Interviewer: The target is the quercetin 2,3-dioxygenase C-terminal cupin domain-containing protein from Flavobacteriia.

Target sequence: MHNDLALDVITFKVANSYKTNYETKENDSNKLIHRAYFKSNVLIVSDAISKDYSQIDTFVIYICTEVFVKVLLENKEYELAMGETILIPASIKKLELVPEKKSKLLEVYL

Starting nanobody, numbered sequentially like the target: EVQLVESGGGVVQPGGSLRLSCAASGSIFSASALAWYRQAPGKQRELVALITAMGWIKSADSVKGRFTISRVNAKDTVYLQMNSLRPEDTALYYCYMQYNGIVTLLEYWGQGTLVTVSS

Predicted starting complex, target first:
């Protein structure tokens, strides 16, 4: 009899905690997982973004999880389609992300 | 503290021209994306034109060929050259600046400058 109540309490607690701690804003780096040895953010790219990484000393990995984004560097352009990954060396501090339509990236760094 | 100060609004006849200016303060201007938005009475605020730190430009379809956004980083200033103005361009025009670092988003809005296009 009380097993049903215990299950309901556990399910409700997890769902509320997850809901309360999650928020997303378009064109912003939304925190997903931040740990001592790596951090990951979700970017919902709906318009062109100018990223400035001068405040970190690590490389950045982008993983395109939806649609497609162009990654613009000083004099080079890379296309990043869904399922593709690109590593941005730590020496590159500025880049631009240009979508054709709303796209989603994971942004991973140390 | 970053402040955005618009100027250049006014009253102009259809077919006329205006140049809006927005002066910014602070060291983050050159790394930031800049934009002009407008809001007409009873309507939602809409993007007019955007220019990124590296100079990539997007304009609303309704103003393409008539409005040109530009920036001069040495002056911390973004401009909107508005040509062939129409009555439907009447609105309050806002300057917008966005700095996008690692998990740091800073957004700044000006107070707006009024553009009235009337015959």
């Amino acid at each position: 009899m009380h097993n049903d109540l215990a299950l309901d309490v556990i399910t409700f607690k997890v769902a509320n905690s997850y809901k309360t701690n999650y928020e997303t804003k378009e064109n912003d780096s939304n925190k997903l997982i931040h740990r001592a040895y790596f951090k990951s953010n979700v970017l919902i790219v709906s318009d062109a973004i100018s990223k400035d990484y001068s405040q970190i000393d690590t490389f950045v990995i982008y993983i395109c999880t939806e649609v497609f984004v162009k990654v613009l560097l000083e004099n080079k352009e890379y296309e990043l389609a869904m399922g593709e990954t690109i590593l941005i060396p730590a020496s590159i501090k500025k880049l631009e992300l240009v979508p054709e339509k709303k796209s989603k990236l994971l942004e991973v760094y140390l | 503290e970053v402040q955005l100060v618009e100027s250049g609004g006014g009253v102009v006849q259809p077919g006329g021209s205006l140049r809006l200016s927005c002066a910014a303060s602070g060291s983050i201007f050159s790394a930031s994306a800049l934009a002009w938005y407008r809001q007409a009475p009873g309507k939602q605020r809409e993007l007019v034109a955007l220019i990124t730190a590296m100079g990539w430009i997007k304009s609303a379809d309704s103003v393409k060929g008539r409005f040109t956004i530009s920036r001069v980083n040495a002056k911390d200033t973004v401009y909107l050259q508005m040509n062939s103005l129409r009555p439907e361009d009447t609105a309050l025009y806002y300057c917008y600046m966005q700095y996008n670092g690692i998990v740091t988003l800073l957004e700044y809005w000006g107070q707006g400058t009024l553009v009235t296009v009337s015959s």

Designer: Every structure and outcome here is inferred from computer predictions, not measured.

Interviewer: The first step swaps Y99L, I102L and V103Y into the binder's CDR3. What do the old residues touch?

Designer: Y99 hydrogen-bonds to target D52, I102 rests against target Y53, I56, E107 and Y109, and V103 only grazes the surface. The trio is predicted to weaken binding sharply, leaving no reliable pose. Leucine cannot make tyrosine's hydrogen bond, which may contribute.

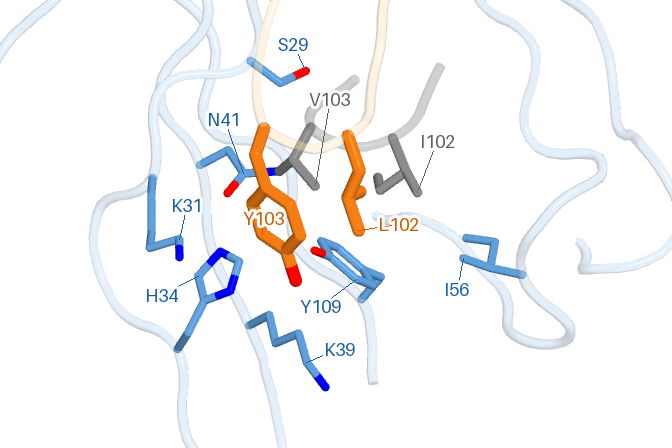
I102L and V103Y overlaid on the parent's pose near target I56 and Y109, with old side chains gray, new ones orange and target residues blue. These views use one predicted model apiece and draw its polar contacts as dashes; only those that persist from model to model count as bonds in the text.

Interviewer: What about Y99L with L50F and N100W?

Designer: L50, in CDR2, brushes target D47 and A48. N100 hydrogen-bonds to target N27, K51 and D52 and lies against I49. This ranks far worse, with no dependable placement. Two polar CDR3 anchors change together, so neither can be singled out.

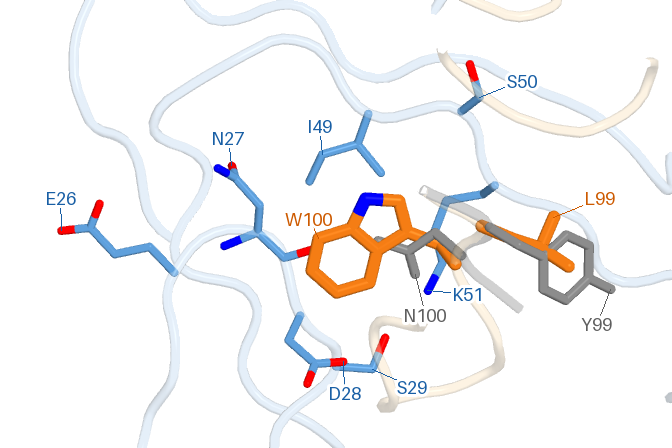
N100W and Y99L overlaid on the parent's pose near target N27, I49 and K51.

Interviewer: And G101S with I102M?

Designer: G101's backbone bonds to target K51, next to I102 on its patch. The ranking hardly moves. Serine keeps the bond, and methionine covers the same patch plus target V60, apparently an even trade.

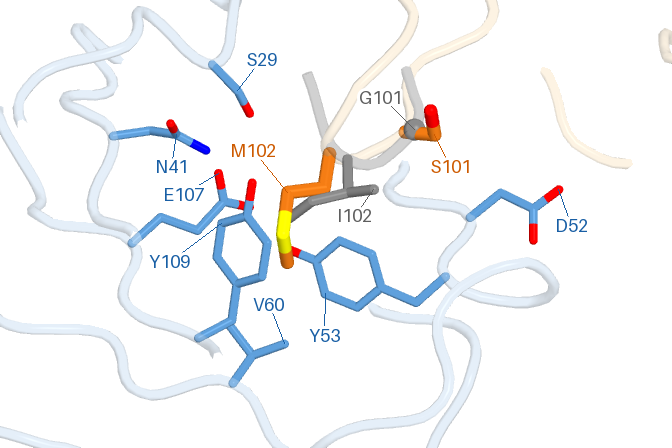
I102M and G101S near target Y53, V60 and Y109.

Interviewer: How do A31Y and L50D fare?

Designer: A31, in CDR1, skims target S50, D52 and K94, while L50 sits near target D47. The pair is expected to hurt badly, and no convincing complex forms. Tyrosine may crowd the edge, or aspartate may repel D47.

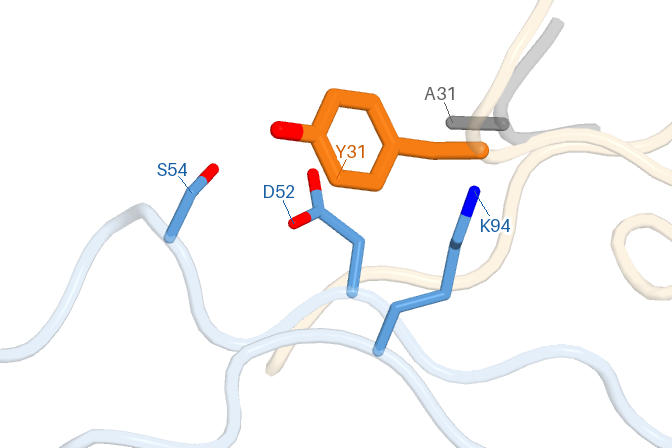
A31Y near target D52, S54 and K94.

Interviewer: Next come V103T and L105R.

Designer: V103 is marginal, and L105 leans on target K25 and D28. The modelled interface deteriorates greatly. R105 gains a salt bridge to target D28 and a bond to N27's backbone, but binder N100 loses its hold on both N27 and K51. Arginine may be displacing a useful neighbor.

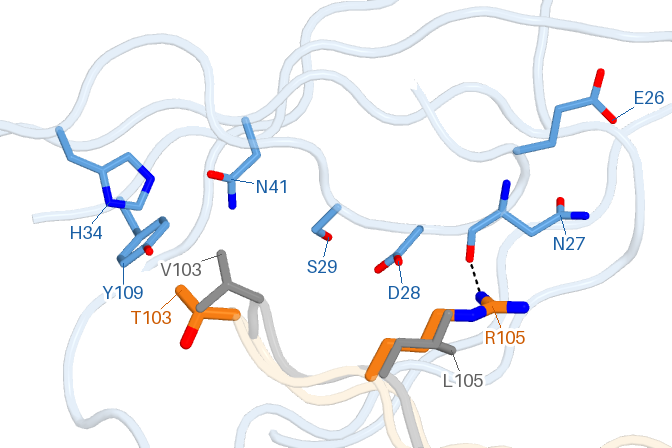
L105R and V103T near target N27, D28 and Y109.

Interviewer: What happens with N100F and L105Y?

Designer: These replace N100's hydrogen-bonding amide and the leucine against target K25 and D28. The result is a much poorer predicted binder, without a trustworthy pose. Two rings may be too bulky beside that polar target loop.

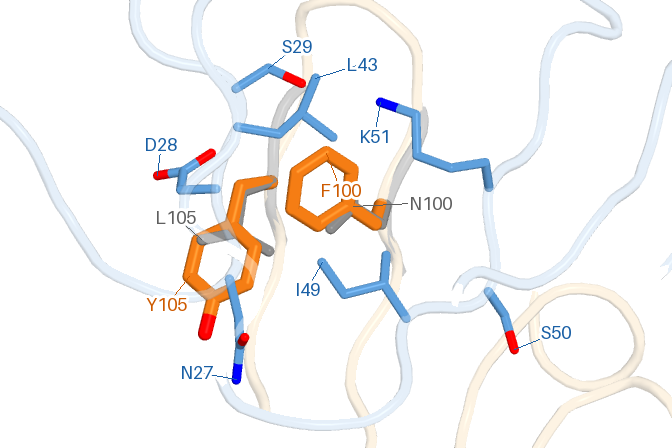
N100F and L105Y near target N27, D28 and K51.

Interviewer: And I102N alone?

Designer: I102 makes only packing contacts, with target Y53, I56, E107 and Y109. The swap is predicted to strengthen binding and becomes the parent. N102 bonds to the backbones of target D52, S54 and Q55, and binder V103 settles against target S29 and Y109, though G101's bond goes. A small amide probably suits the exposed backbone here.

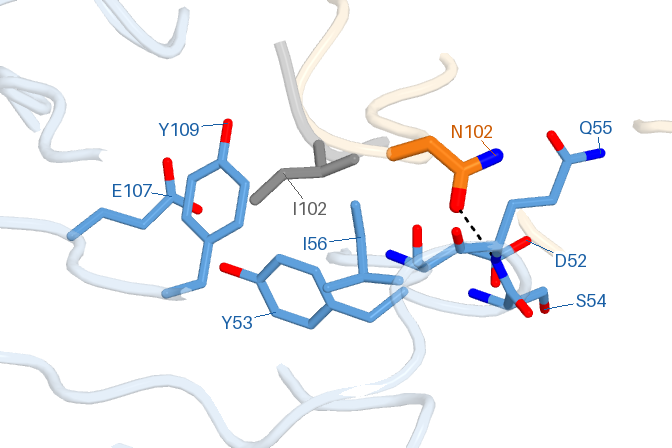
I102N near target D52, S54 and Q55.

Interviewer: On that parent, what do V103A, L105Q and E107I do?

Designer: V103 now touches target S29 and Y109, L105 contacts target K25 and D28, and binder E107 forms a salt bridge with K25. The variant ranks about level, so the parent stays. The bridge disappears, and Q105 bonds to target N27 in place of binder N100. That bridge looks dispensable, at least in this combination.

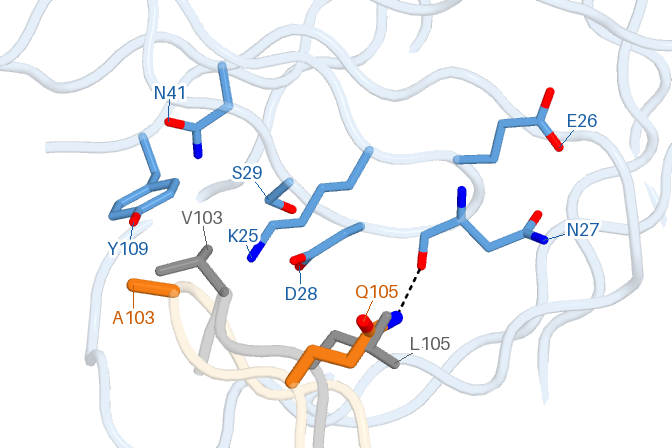
L105Q and V103A near target N27, D28 and Y109.

Interviewer: How about M54F with Q98R?

Designer: M54, in CDR2, lies across target L73, K94, L95 and E96, while Q98 scarcely reaches target N27, A48 and I49. The modelled interface improves, and both swaps carry forward. F54 extends to target L72, and R98 bonds to A48's backbone, while binder N102 trades its S54 and Q55 bonds for target S29 and K51. Broader hydrophobic cover, arginine's reach or both could be responsible.

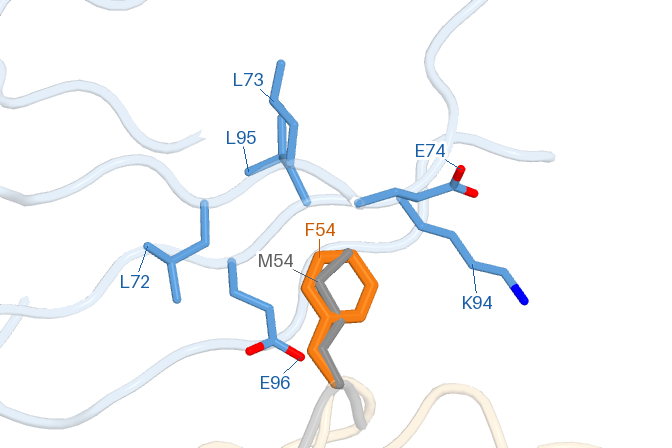
M54F near target L72, L73 and L95.

Interviewer: What does N100F do by itself?

Designer: N100 bonds to the backbones of target N27 and D52 and nestles against I49 and K51. This ranks far worse, and the model cannot place the binder confidently. Here the cause is isolated to one position, where a ring probably fits poorly and cannot replace the amide's bond.

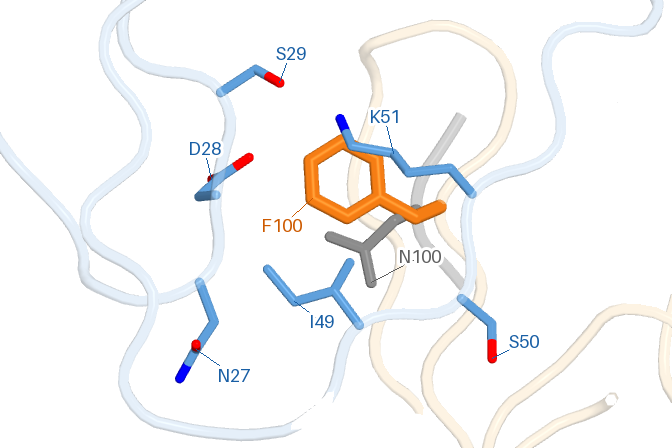
N100F near target N27, I49 and K51.

Interviewer: And F54L, N100Q and L105E?

Designer: F54 covers the target's leucine patch, N100 holds target N27, and L105 adjoins target D28. Predicted binding weakens drastically, with no settled pose. Leucine offers less surface, glutamine may overshoot, and glutamate could repel D28, but these effects can't be separated.

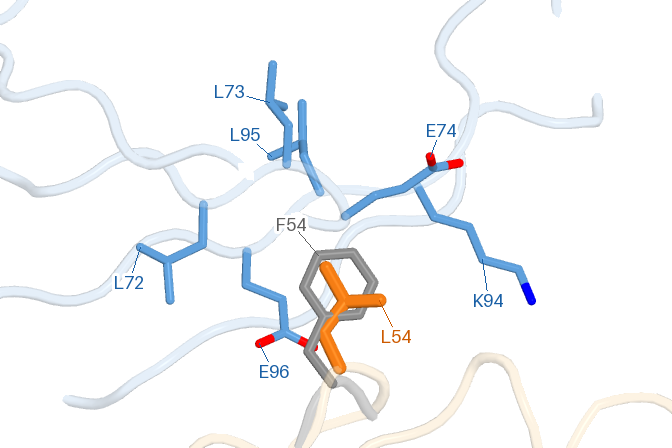
F54L near target L72, L73 and L95.

Interviewer: What of F54N, K58H and R98P?

Designer: Besides F54's patch, these involve K58's salt bridge to target D47 and R98's bond to target A48. The variant is a far poorer predicted binder, and the pose shifts. N54 has no stable contact, H58 moves to target K70, L72 and E77, and P98 lies along target A48 to S50. Binder T52 also leaves target E96, suggesting that CDR2 has lost its anchorage.

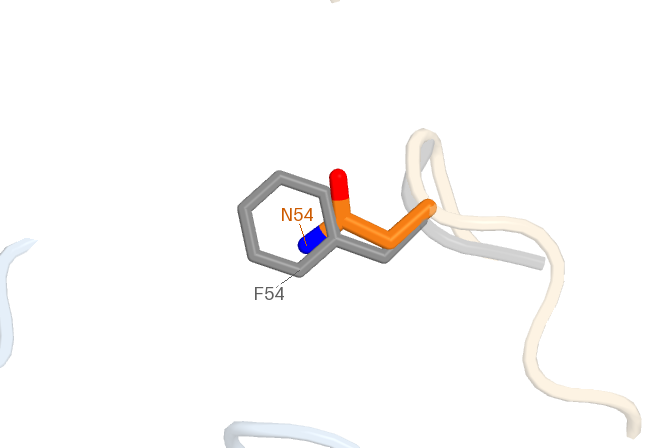
F54N, with the old binder overlaid on the new pose.

Interviewer: Then A53S?

Designer: Binder A53 bonds through its backbone to target S50 and E96. Predicted binding is essentially unchanged, and the swap isn't kept. Serine preserves both bonds, as expected when the main chain does the work.

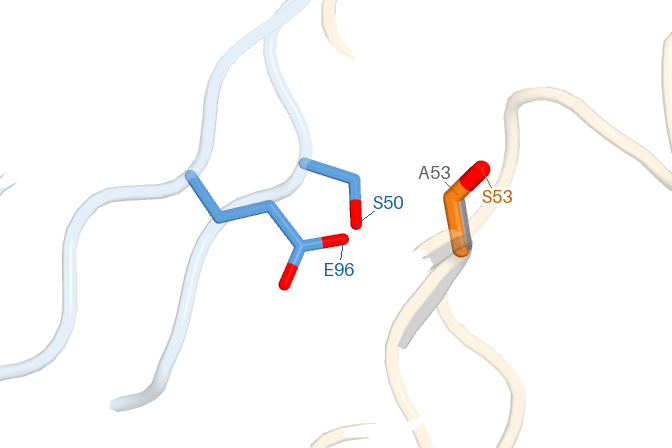
A53S near target S50 and E96.

Interviewer: And A53H with W56L and V103Y?

Designer: A53 supplies those backbone bonds, W56 rests on target A48 and V98, and V103 brushes target S29 and Y109. Together they are expected to hurt severely, and no credible pose emerges. Crowding at 53 or 103 is plausible, as is losing tryptophan's broad face.

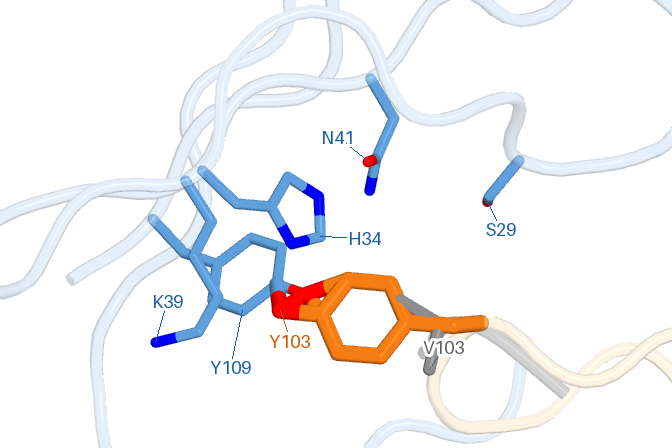
V103Y near target H34, N41 and Y109.

Interviewer: How do S32G, N102Y and V103I compare with the parent?

Designer: S32 and V103 make only glancing contact. N102 bonds through its backbone to target S29 and K51 and touches Y53 and I56. The set ranks much worse. Y102 loses the S29 bond but adds target D52 and Y109, so the contacts don't explain the drop.

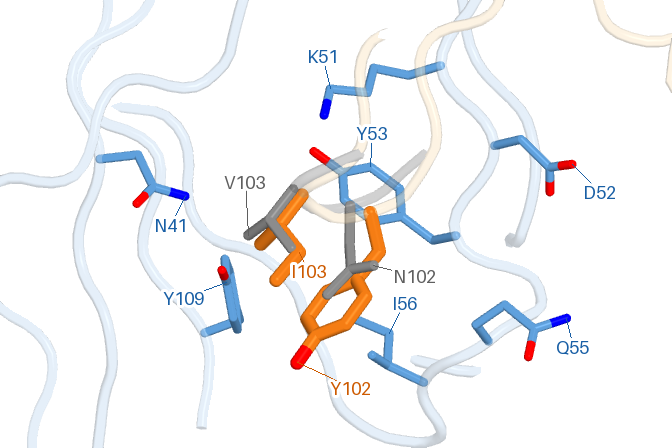
N102Y and V103I near target Y53, I56 and Y109.

Interviewer: What about G101S, V103I and L105A?

Designer: G101 bonds to target K51, V103 remains peripheral, and L105 lies against target K25 and D28. This is a better predicted binder and becomes the parent. S101's backbone bonds to target S29 and K51, and A105's to D28. Binder N102 switches its bonds to target N41 and Y109. The loop seems to seat better, though no single swap can be credited.

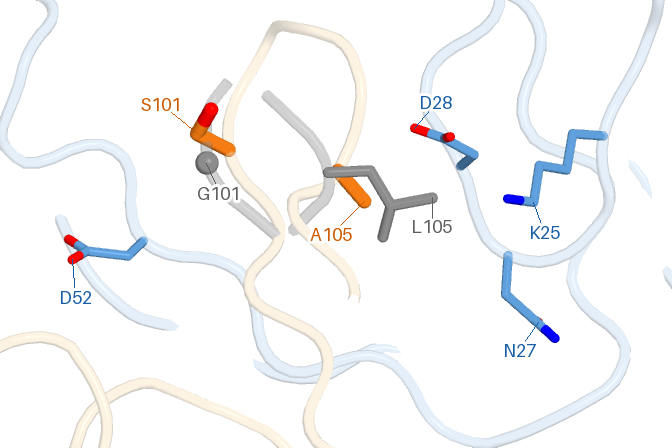
G101S and L105A near target N27, D28 and D52.

Interviewer: Next, F54R, R98A and A105T?

Designer: F54 spans target L72 to E74 and K94 to E96, R98 contacts target N27 and A48, and A105 bonds to target D28. The modelled interface deteriorates heavily, leaving no reliable pose. A charge on the leucine patch and the loss of R98's bond are both suspects.

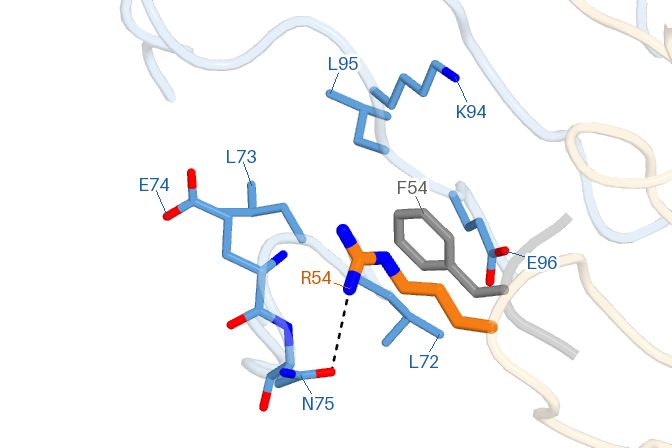
F54R near target L73, K94 and L95.

Interviewer: And A33T, I103L and T104H?

Designer: A33 is just within reach of target S50, and I103 and T104 of target D28 and S29. The ranking stays about the same, so the parent stands. T33 bonds to S50 and H104 to D28 and S29, while L103 remains marginal. These bonds may merely replace ones to water.

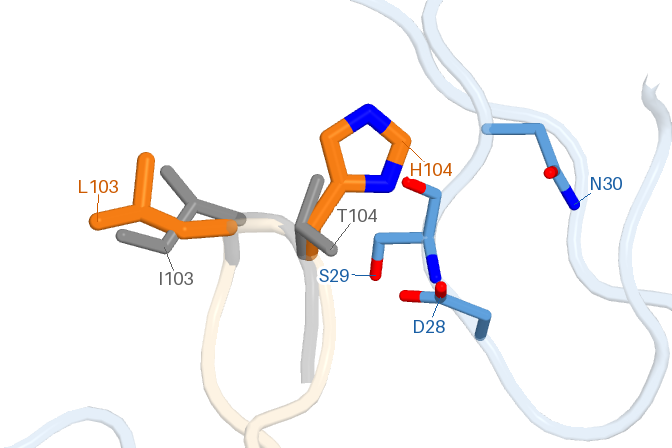
T104H and I103L near target D28, S29 and N30.

Interviewer: Which design is best overall?

Designer: The one carrying M54F, Q98R, G101S, I102N, V103I and L105A. It ranks far better than the start, with a confidently predicted interface.

Its sequence: EVQLVESGGGVVQPGGSLRLSCAASGSIFSASALAWYRQAPGKQRELVALITAFGWIKSADSVKGRFTISRVNAKDTVYLQMNSLRPEDTALYYCYMRYNSNITALEYWGQGTLVTVSS

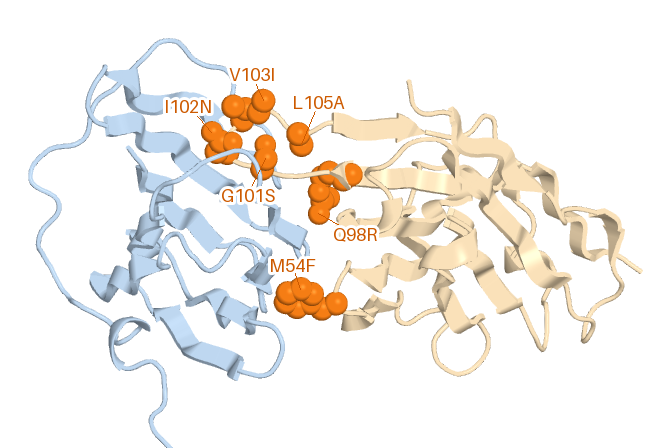
The final complex, with the target pale blue, the binder pale orange and side chains that differ from the start as orange spheres.

Interviewer: So what does this target want from a binder?

Designer: In CDR2, the predictions favor a large hydrophobic side chain at 54, over target L72, L73 and L95. Around it, T52 and a small residue at 53 bond to target E96, W56 covers target A48 and V98, and K58 pairs with target D47.

In CDR3 they favor hydrogen bonding: R98 to target A48, Y99 to D52, N100 to the backbones of N27 and D52, and N102 to Y109. Small residues at 101 and 105 accompany backbone bonds to target S29, K51 and D28. Support is clearest for the two asparagines, whose positions are each tested by a lone swap.

They disfavor replacing N100, especially with a ring. With less certainty, since these swaps come in groups, avoid losing Y99, polar residues at 54, tyrosine at 102 or 103, and arginine, tyrosine or glutamate at 105. Extra hydrogen bonds at the rim don't by themselves promise stronger predicted binding.